The surface that this nanobody covers on phosphoribosyl-ATP pyrophosphatase is mostly helical, with a short loop and a mix of charged, aromatic and aliphatic side chains.

Target: MSGAGEEDTFEKLYGIILDRLERRPEGSYTASLADRGMGHVARKVGEEAAELMVAALTGEGVAAEAADLIYHVLVLLAMTGVGLEGLKAELERRMPGAGDVGDGKKS

Starting nanobody: QVQLVESGGGLVQAGDSLRLSCAASGLTSRNIFLGWFRQAPGREREFVASIELKDGDTYGTDSVKGRFAISRDNAKNTMYLQMNSLKPEDTAVYYCAAMRPSFGDWLALYWGQGTQVTVSS

Predicted starting complex, target first:
Amino acid sequence: MSGAGEEDTFEKLYGIILDRLERRPEGSYTASLADRGMGHVARKVGEEAAELMVAALTGEGVAAEAADLIYHVLVLLAMTGVGLEGLKAELERRMPGAGDVGDGKKS
Amino acid sequence: QVQLVESGGGLVQAGDSLRLSCAASGLTSRNIFLGWFRQAPGREREFVASIELKDGDTYGTDSVKGRFAISRDNAKNTMYLQMNSLKPEDTAVYYCAAMRPSFGDWLALYWGQGTQVTVSS
């Protein structure tokens, strides 16, 4: 699609995550998550989800907490090998009118 | 409004210890880190250490590893940097910061005014 010279925000973010997971530079939070392992990242996803719930109920900081959650989800996806492309494919398969004749058998 | 106030700096001799304090006010009980940066004359401000307020997870650079320890007092919303075996190279203005991890790195949202640490040989 057009936009090859303008990555969207999620693709830019995912690229940064991949770089930090590969290079592990000093002072990088993403690198520190990788060093601590997938279990730690999974715990962070749960924590950020709880923070988003609180933000939604109080009406404060919703975008910030959602961004934190999405970031940690993307880190976890990168570490599993599913990645952003895997996520996008799954979401698109479930959209109305996607035309996927085999959609119920992807597990 | 978030305010960060550092204290505990001073003039000491090489080998001495100092404990810096950062009193934070106006912080929500949200997913935020407190940390220390330092800036020596003619150099850029550099990350030293941080602690997650919620979990107590700590982070620090290799250059101070084993000599500096970050901790917190949950009851007082205060963070400490214990600096041991100080060297003249540790001379700098030390800044407290309230931070959020920013997509691979640290994003300082608020800064304190700084406290001077001077280590003479």

Numbering is sequential along each chain and follows no antibody scheme. The binder's CDR2 faces target R36, R43, K44, E47 and E51. Its CDR3 lies along the target's G27–Y29 loop and reaches L13, R20, D68 and Y71.

Both the structures and the effect of each sequence change are computed, not measured. Each variant is built on and compared with the parent sequence, the best design so far, which changes only where stated. Substitutions are always in the binder.

F103M and D105S alter CDR3, where the phenylalanine rests on target L13 and Y71 and the aspartate forms a salt bridge with target R20. Predicted binding with the pair holds. Methionine keeps only L13, and serine has no stable partner. Neither lost contact seems essential here, although the two substitutions could offset each other.

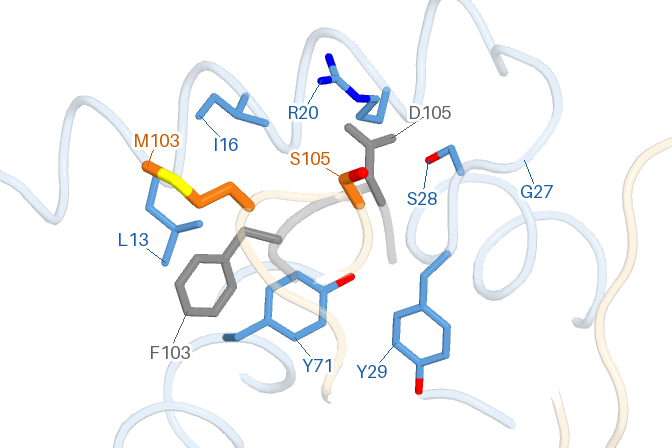
F103M and D105S near target L13, R20 and Y71, with old side chains gray, new ones orange and target residues blue. Here and below, any dashes link polar atoms that lie close in one sampled model; the text goes by what most predictions agree on, which may be fewer bonds.

T58N changes a CDR2 residue whose backbone hydrogen-bonds to target R36. After T58N, the binder is predicted to hold the target about as tightly as the parent sequence does. Asparagine keeps the bond, probably because a main-chain contact asks little of the side chain.

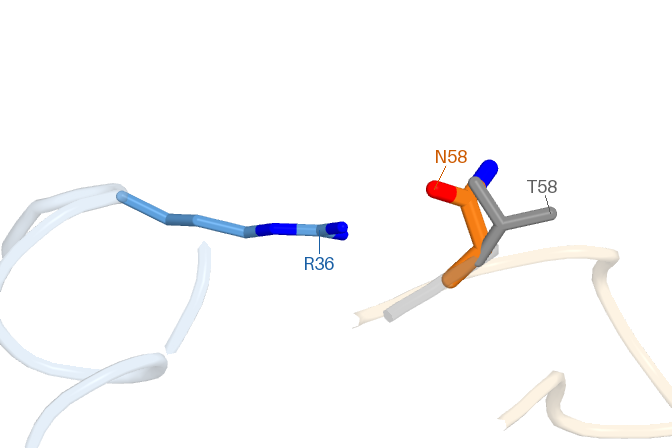
T58N beside target R36.

D57Y replaces a CDR2 aspartate that bridges to target R36 and R43. The computed annotation is affinity-neutral. Tyrosine lies against target R36, H40 and R43 and hydrogen-bonds to R43, while binder D55 loses its bridge to target K44. The new packing may roughly repay the lost charge pairs.

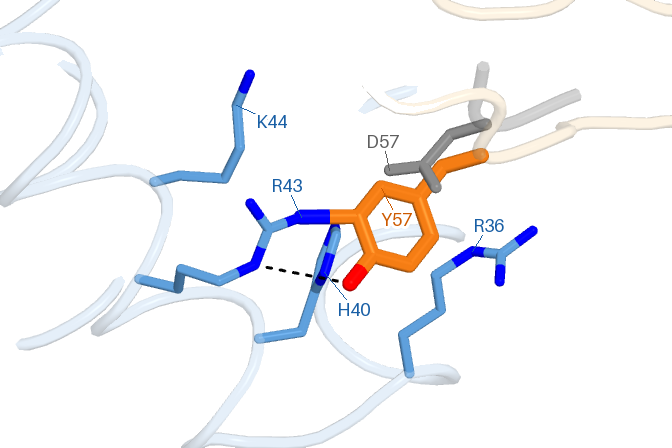
D57Y among target R36, H40, R43 and K44.

D55T removes a CDR2 carboxylate that pairs with target R43 and K44 but also sits near the like-charged E47. Predicted binding with D55T improves, and this variant becomes the parent sequence. Threonine only grazes target E47, and binder T61 gains a hydrogen bond to target E26. Relief of repulsion may outweigh the two lost salt bridges.

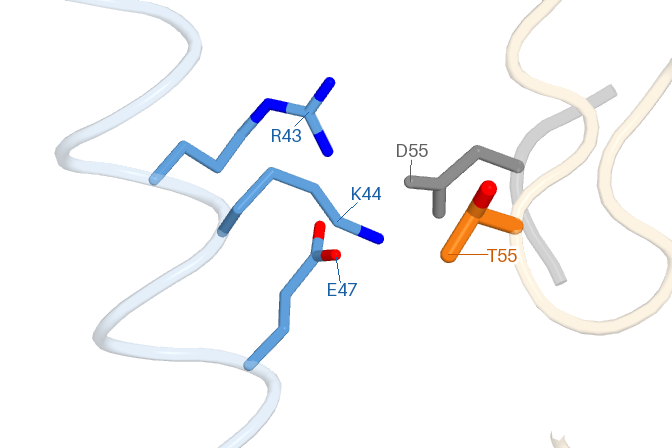
D55T near target R43, K44 and E47.

Y59H swaps a CDR2 ring that leans on target Y29 and S32 and hydrogen-bonds to H40. The modelled grip is about as tight as that of the parent sequence. Histidine stays on target Y29 and hydrogen-bonds to S32 instead, so a smaller polar ring appears to serve.

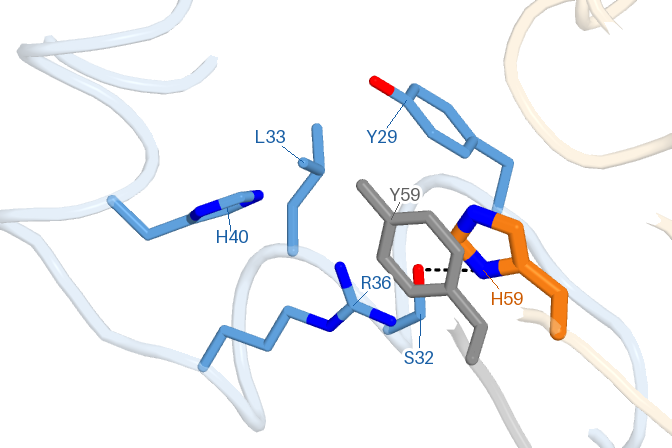
Y59H with target Y29, S32 and H40.

W106N replaces the CDR3 tryptophan that covers target G27 and Y29 and shares a backbone hydrogen bond with G27. The prediction marks it as affinity-reducing. The variant cannot be placed reliably, so its contacts are unknown. A small amide probably cannot cover the loop as a ring does.

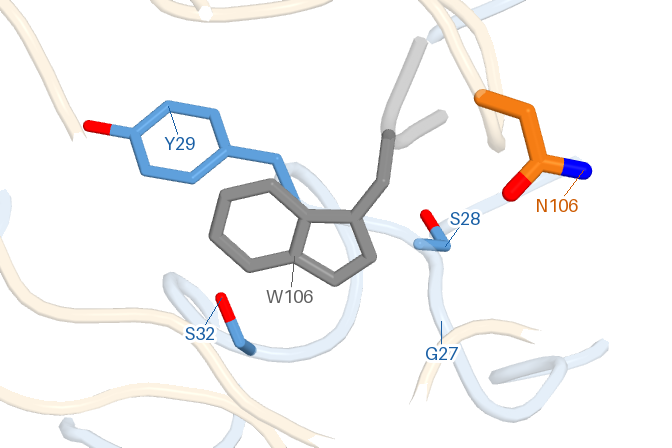
W106N at target G27, S28, Y29 and S32.

D57P, P101A, F103M and W106R come together. In CDR2, D57 contacts target H40 and R43; in CDR3, P101 touches target Y29, F103 meets L13, A67 and Y71, and W106 covers the loop. Predicted binding worsens greatly, and no trustworthy pose emerges. Losing the ring at 106 would fit the W106N result, but no single substitution can be blamed.

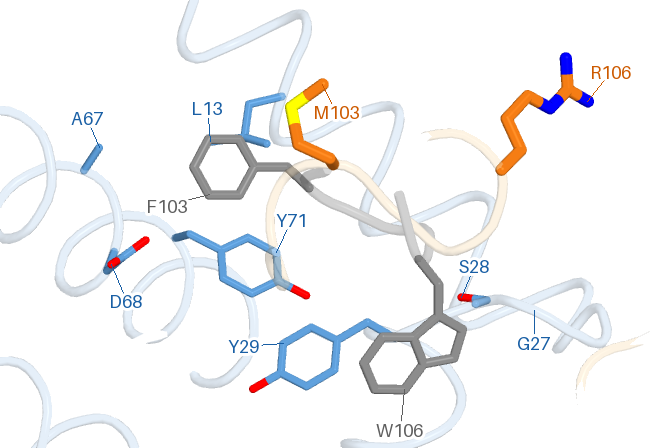
W106R and F103M, overlaid on the parent's pose, near target G27, Y29, A67 and Y71.

D105Y puts a ring in place of the CDR3 aspartate paired with target R20. The binder is then expected to hold on more loosely than the parent sequence does. Tyrosine scarcely reaches R20, and binder W106 loses its packing against target G27. Since serine was tolerated alongside F103M, bulk may matter as well as the missing charge.

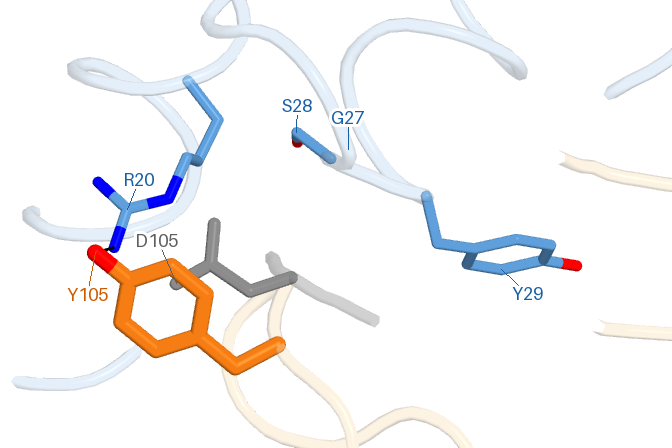
D105Y beside target R20 and the G27–Y29 loop.

T55K and D105N change a threonine that grazes target E47 and the aspartate paired with target R20. The computed annotation is affinity-reducing. Lysine bridges to target E51 and asparagine hydrogen-bonds to R20, while binder T61 loses its bond to target E26. The weaker link to R20, or a positive charge near target R43 and K44, could be responsible.

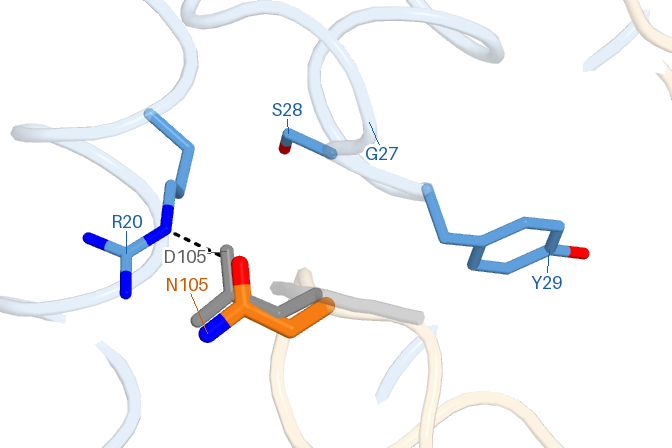
D105N with target R20, G27, S28 and Y29.

F103L and G104V alter neighbours in CDR3: the ring on target L13, A67 and Y71, and a glycine whose backbone bonds to target S28 and Y29. Predicted binding with both holds. Leucine makes only glancing contact with target Y29 and Y71. Valine nestles against target I16, R20 and Y71 and adds backbone bonds to T30, so a gain at one position may cancel a loss at the other.

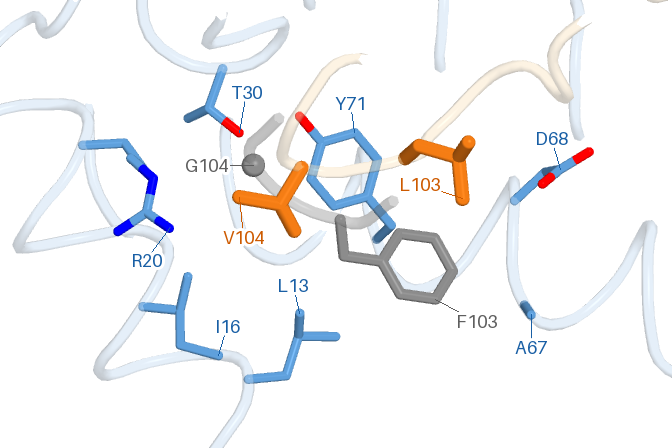
G104V and F103L among target L13, I16, R20, T30 and Y71.

D57S, T58R, Y59N and G104E change three CDR2 residues that contact target Y29, S32, R36, H40 and R43, plus the CDR3 glycine bonded to the target's loop. The predicted hold is looser than that of the parent sequence. With no dependable pose, the cause stays open. Removing the ring at 59 and putting a charge near target I16 are both plausible costs.

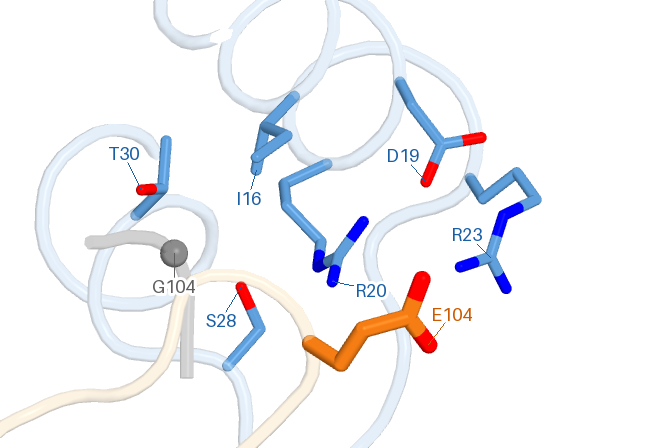
G104E, overlaid on the parent's pose, near target I16, D19, R20 and T30.

D57P alone replaces the aspartate that touches target H40 and bridges to R43, close to E47. It is predicted to be affinity-reducing. Proline keeps only H40, and binder T61 loses its bond to target E26. Unlike tyrosine earlier, proline offers R43 nothing in exchange, and it may also constrain the CDR2 backbone.

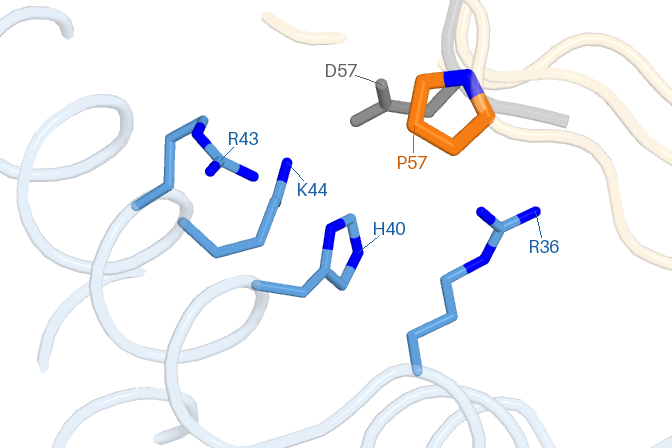
D57P near target R36, H40, R43 and K44.

S29F, T58N, P101R and G104V span all three CDRs. Binder S29 has no lasting contact, T58 bonds through its backbone to target R36, P101 touches target Y29, and G104 bonds to the target's loop. Predicted binding improves, and all four enter the parent sequence. Arginine packs against target Y29 and Y71 and bridges to D68, while valine again meets I16, R20 and Y71 and bonds to T30. Binder F29 makes no stable contact, and N58 keeps the bond to R36. The CDR3 pair is the likeliest source of the gain, though neither substitution is isolated.

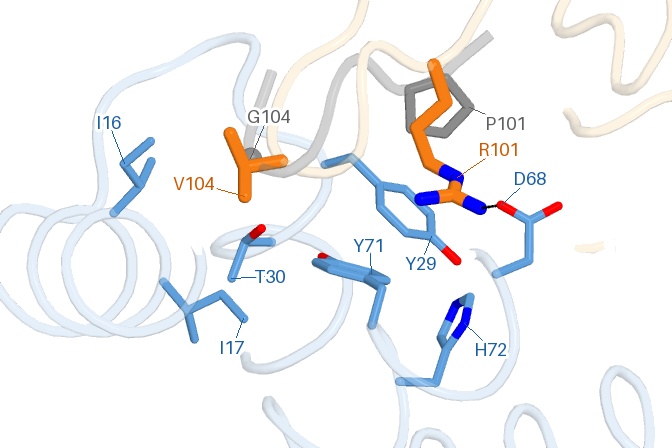
G104V and P101R with target I16, Y29, T30, D68 and Y71.

F103Y adds a hydroxyl to the CDR3 ring, which now sits on target A67 and Y71. The binder is expected to hold on more loosely than the parent sequence does. Tyrosine only brushes target Y29 and Y71, and binder V104 loses a backbone bond to target S28. In this CDR3 context, the ring seems to seat poorly.

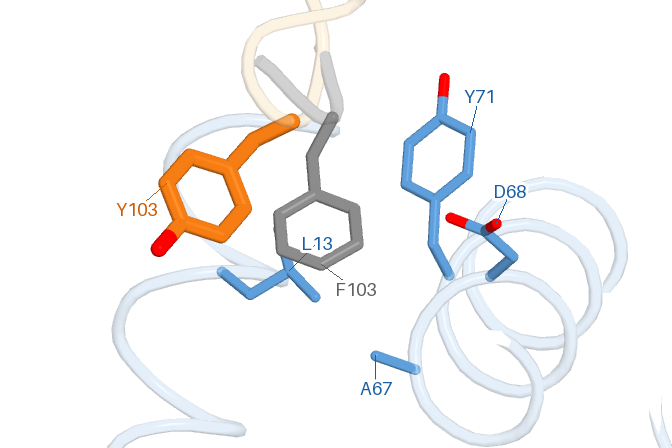
F103Y near target L13, A67, D68 and Y71.

D105H exchanges the aspartate paired with target R20 for an imidazole. The computed annotation is strongly affinity-reducing. Histidine merely skims target G27, S28 and Y29. Binder R101 leaves target Y71 and gains a bridge to E48, and binder V104 loses a bond to target T30, suggesting that CDR3 shifts.

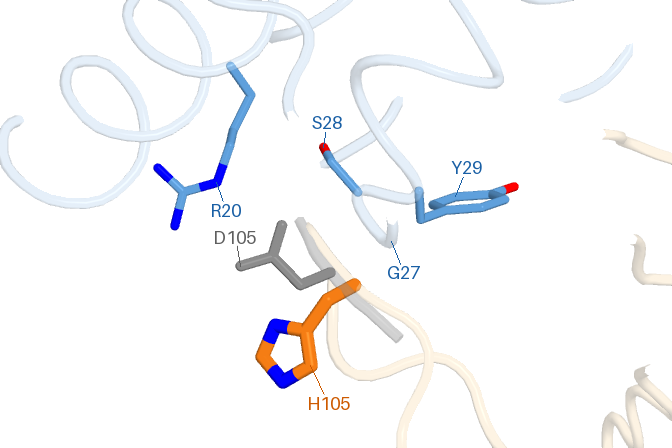
D105H beside target R20 and the G27–Y29 loop.

W106F shrinks the CDR3 ring spread over target G27, S28, Y29 and S32. Predicted binding with W106F improves, and it joins the parent sequence. Phenylalanine gives up S32 but keeps the other packing and the backbone bond to G27. The contacts do not explain the gain; a compact aromatic may simply fit the loop better.

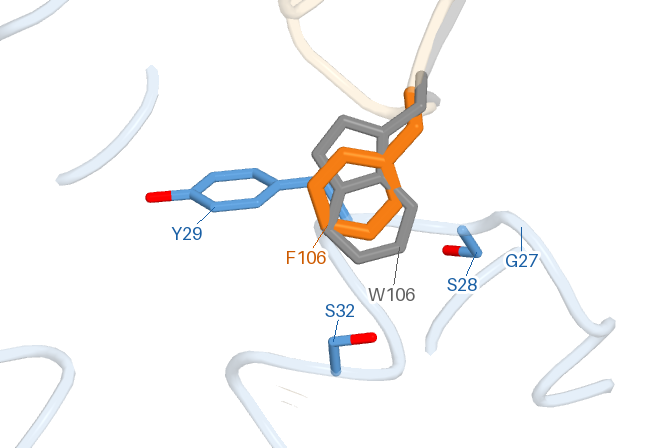
W106F over target G27, S28, Y29 and S32.

D105R reverses the charge of the residue paired with target R20. The modelled hold is far looser than that of the parent sequence. Arginine makes only slight contact with the target's loop, and binder R101 and V104 lose contacts much as they did with D105H. Both bulk and repulsion from R20 probably contribute.

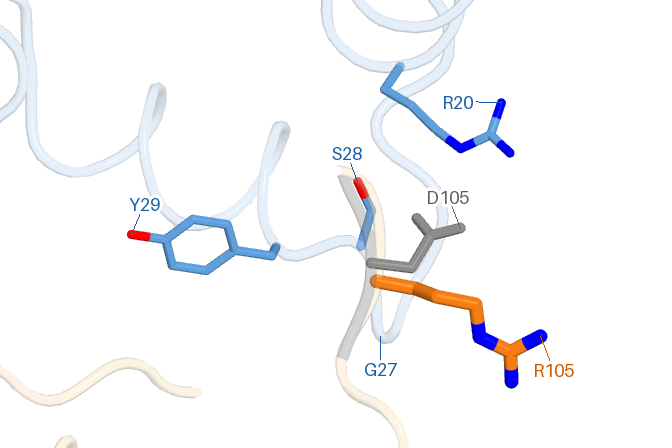
D105R with target R20, G27, S28 and Y29.

F103Y and L107V change the CDR3 ring on target A67 and Y71 and a leucine with no persistent target contact. The pair is predicted to be affinity-enhancing and is carried into the parent sequence. Tyrosine now packs against target A67, D68 and Y71, while valine stays clear of the target and binder R101 loses its contact with Y71. This variant differs from the earlier F103Y variant at both 106 and 107, so either neighbour may help the ring settle.

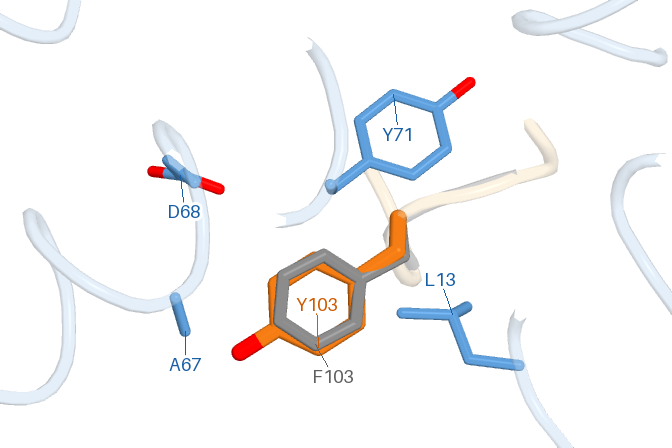
F103Y among target L13, A67, D68 and Y71.

N58T, Y103L, V104G and F106W change the CDR2 residue bonded to target R36 and three CDR3 residues that together cover target I16, R20, A67, D68, Y71 and the loop. Predicted binding worsens greatly. Threonine keeps its bond and tryptophan regains target S32, but leucine hardly touches I16 and glycine retains only backbone bonds. Losing side-chain packing at both 103 and 104 is the probable cost, though the four effects cannot be separated.

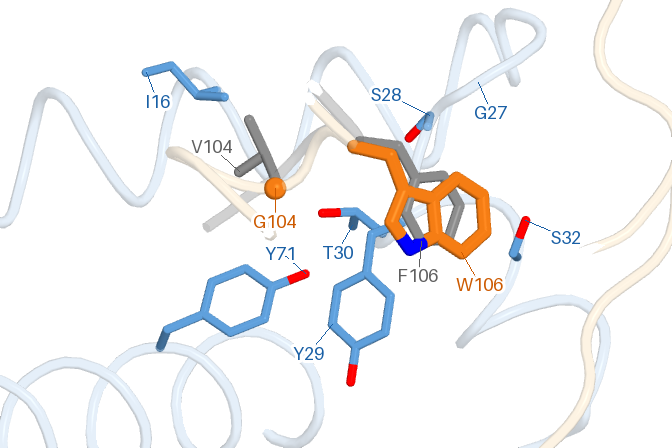
V104G and F106W with target I16, the G27–T30 stretch, S32 and Y71.

The best design overall carries S29F, D55T, T58N, P101R, F103Y, G104V, W106F and L107V. It is predicted to bind far better than the starting nanobody, with a confidently modelled interface.

Final nanobody: QVQLVESGGGLVQAGDSLRLSCAASGLTFRNIFLGWFRQAPGREREFVASIELKTGDNYGTDSVKGRFAISRDNAKNTMYLQMNSLKPEDTAVYYCAAMRRSYVDFVALYWGQGTQVTVSS

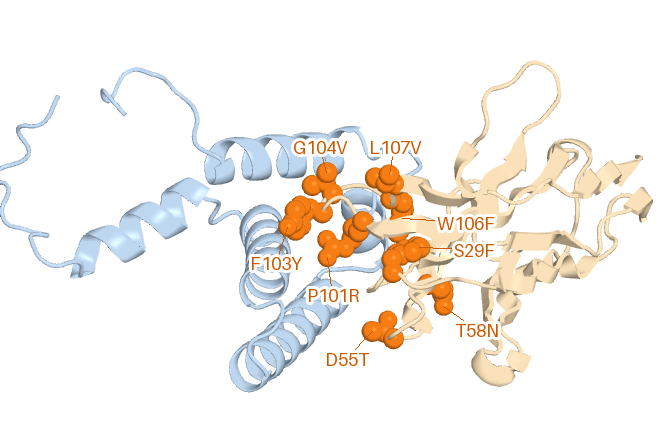
The final complex, with the target pale blue, the binder pale orange and side chains that differ from the start as orange spheres.

The predictions favor a binder whose CDR3 follows the target's G27–T30 stretch with backbone hydrogen bonds and packs on either side. Binder position 106 suits an aromatic over target G27, S28 and Y29, with phenylalanine ahead of tryptophan. Position 105 does best with aspartate facing target R20. Valine at 104 against target I16, R20 and Y71, and arginine at 101 paired with target D68, are favored as part of a group. At 103, tyrosine reaches target A67, D68 and Y71, but its value depends on nearby binder residues.

In CDR2, the predictions favor neutral threonine at 55, where target R43, K44 and E47 present mixed charges. Position 57 accepts aspartate or tyrosine, both of which engage target R43. Position 58 works through its backbone, and 59 accepts tyrosine or histidine against target Y29. The predictions disfavor bulky or positive side chains at 105, replacing the ring at 106 with a polar side chain, proline at 57, and giving up the packing at 103 and 104 together.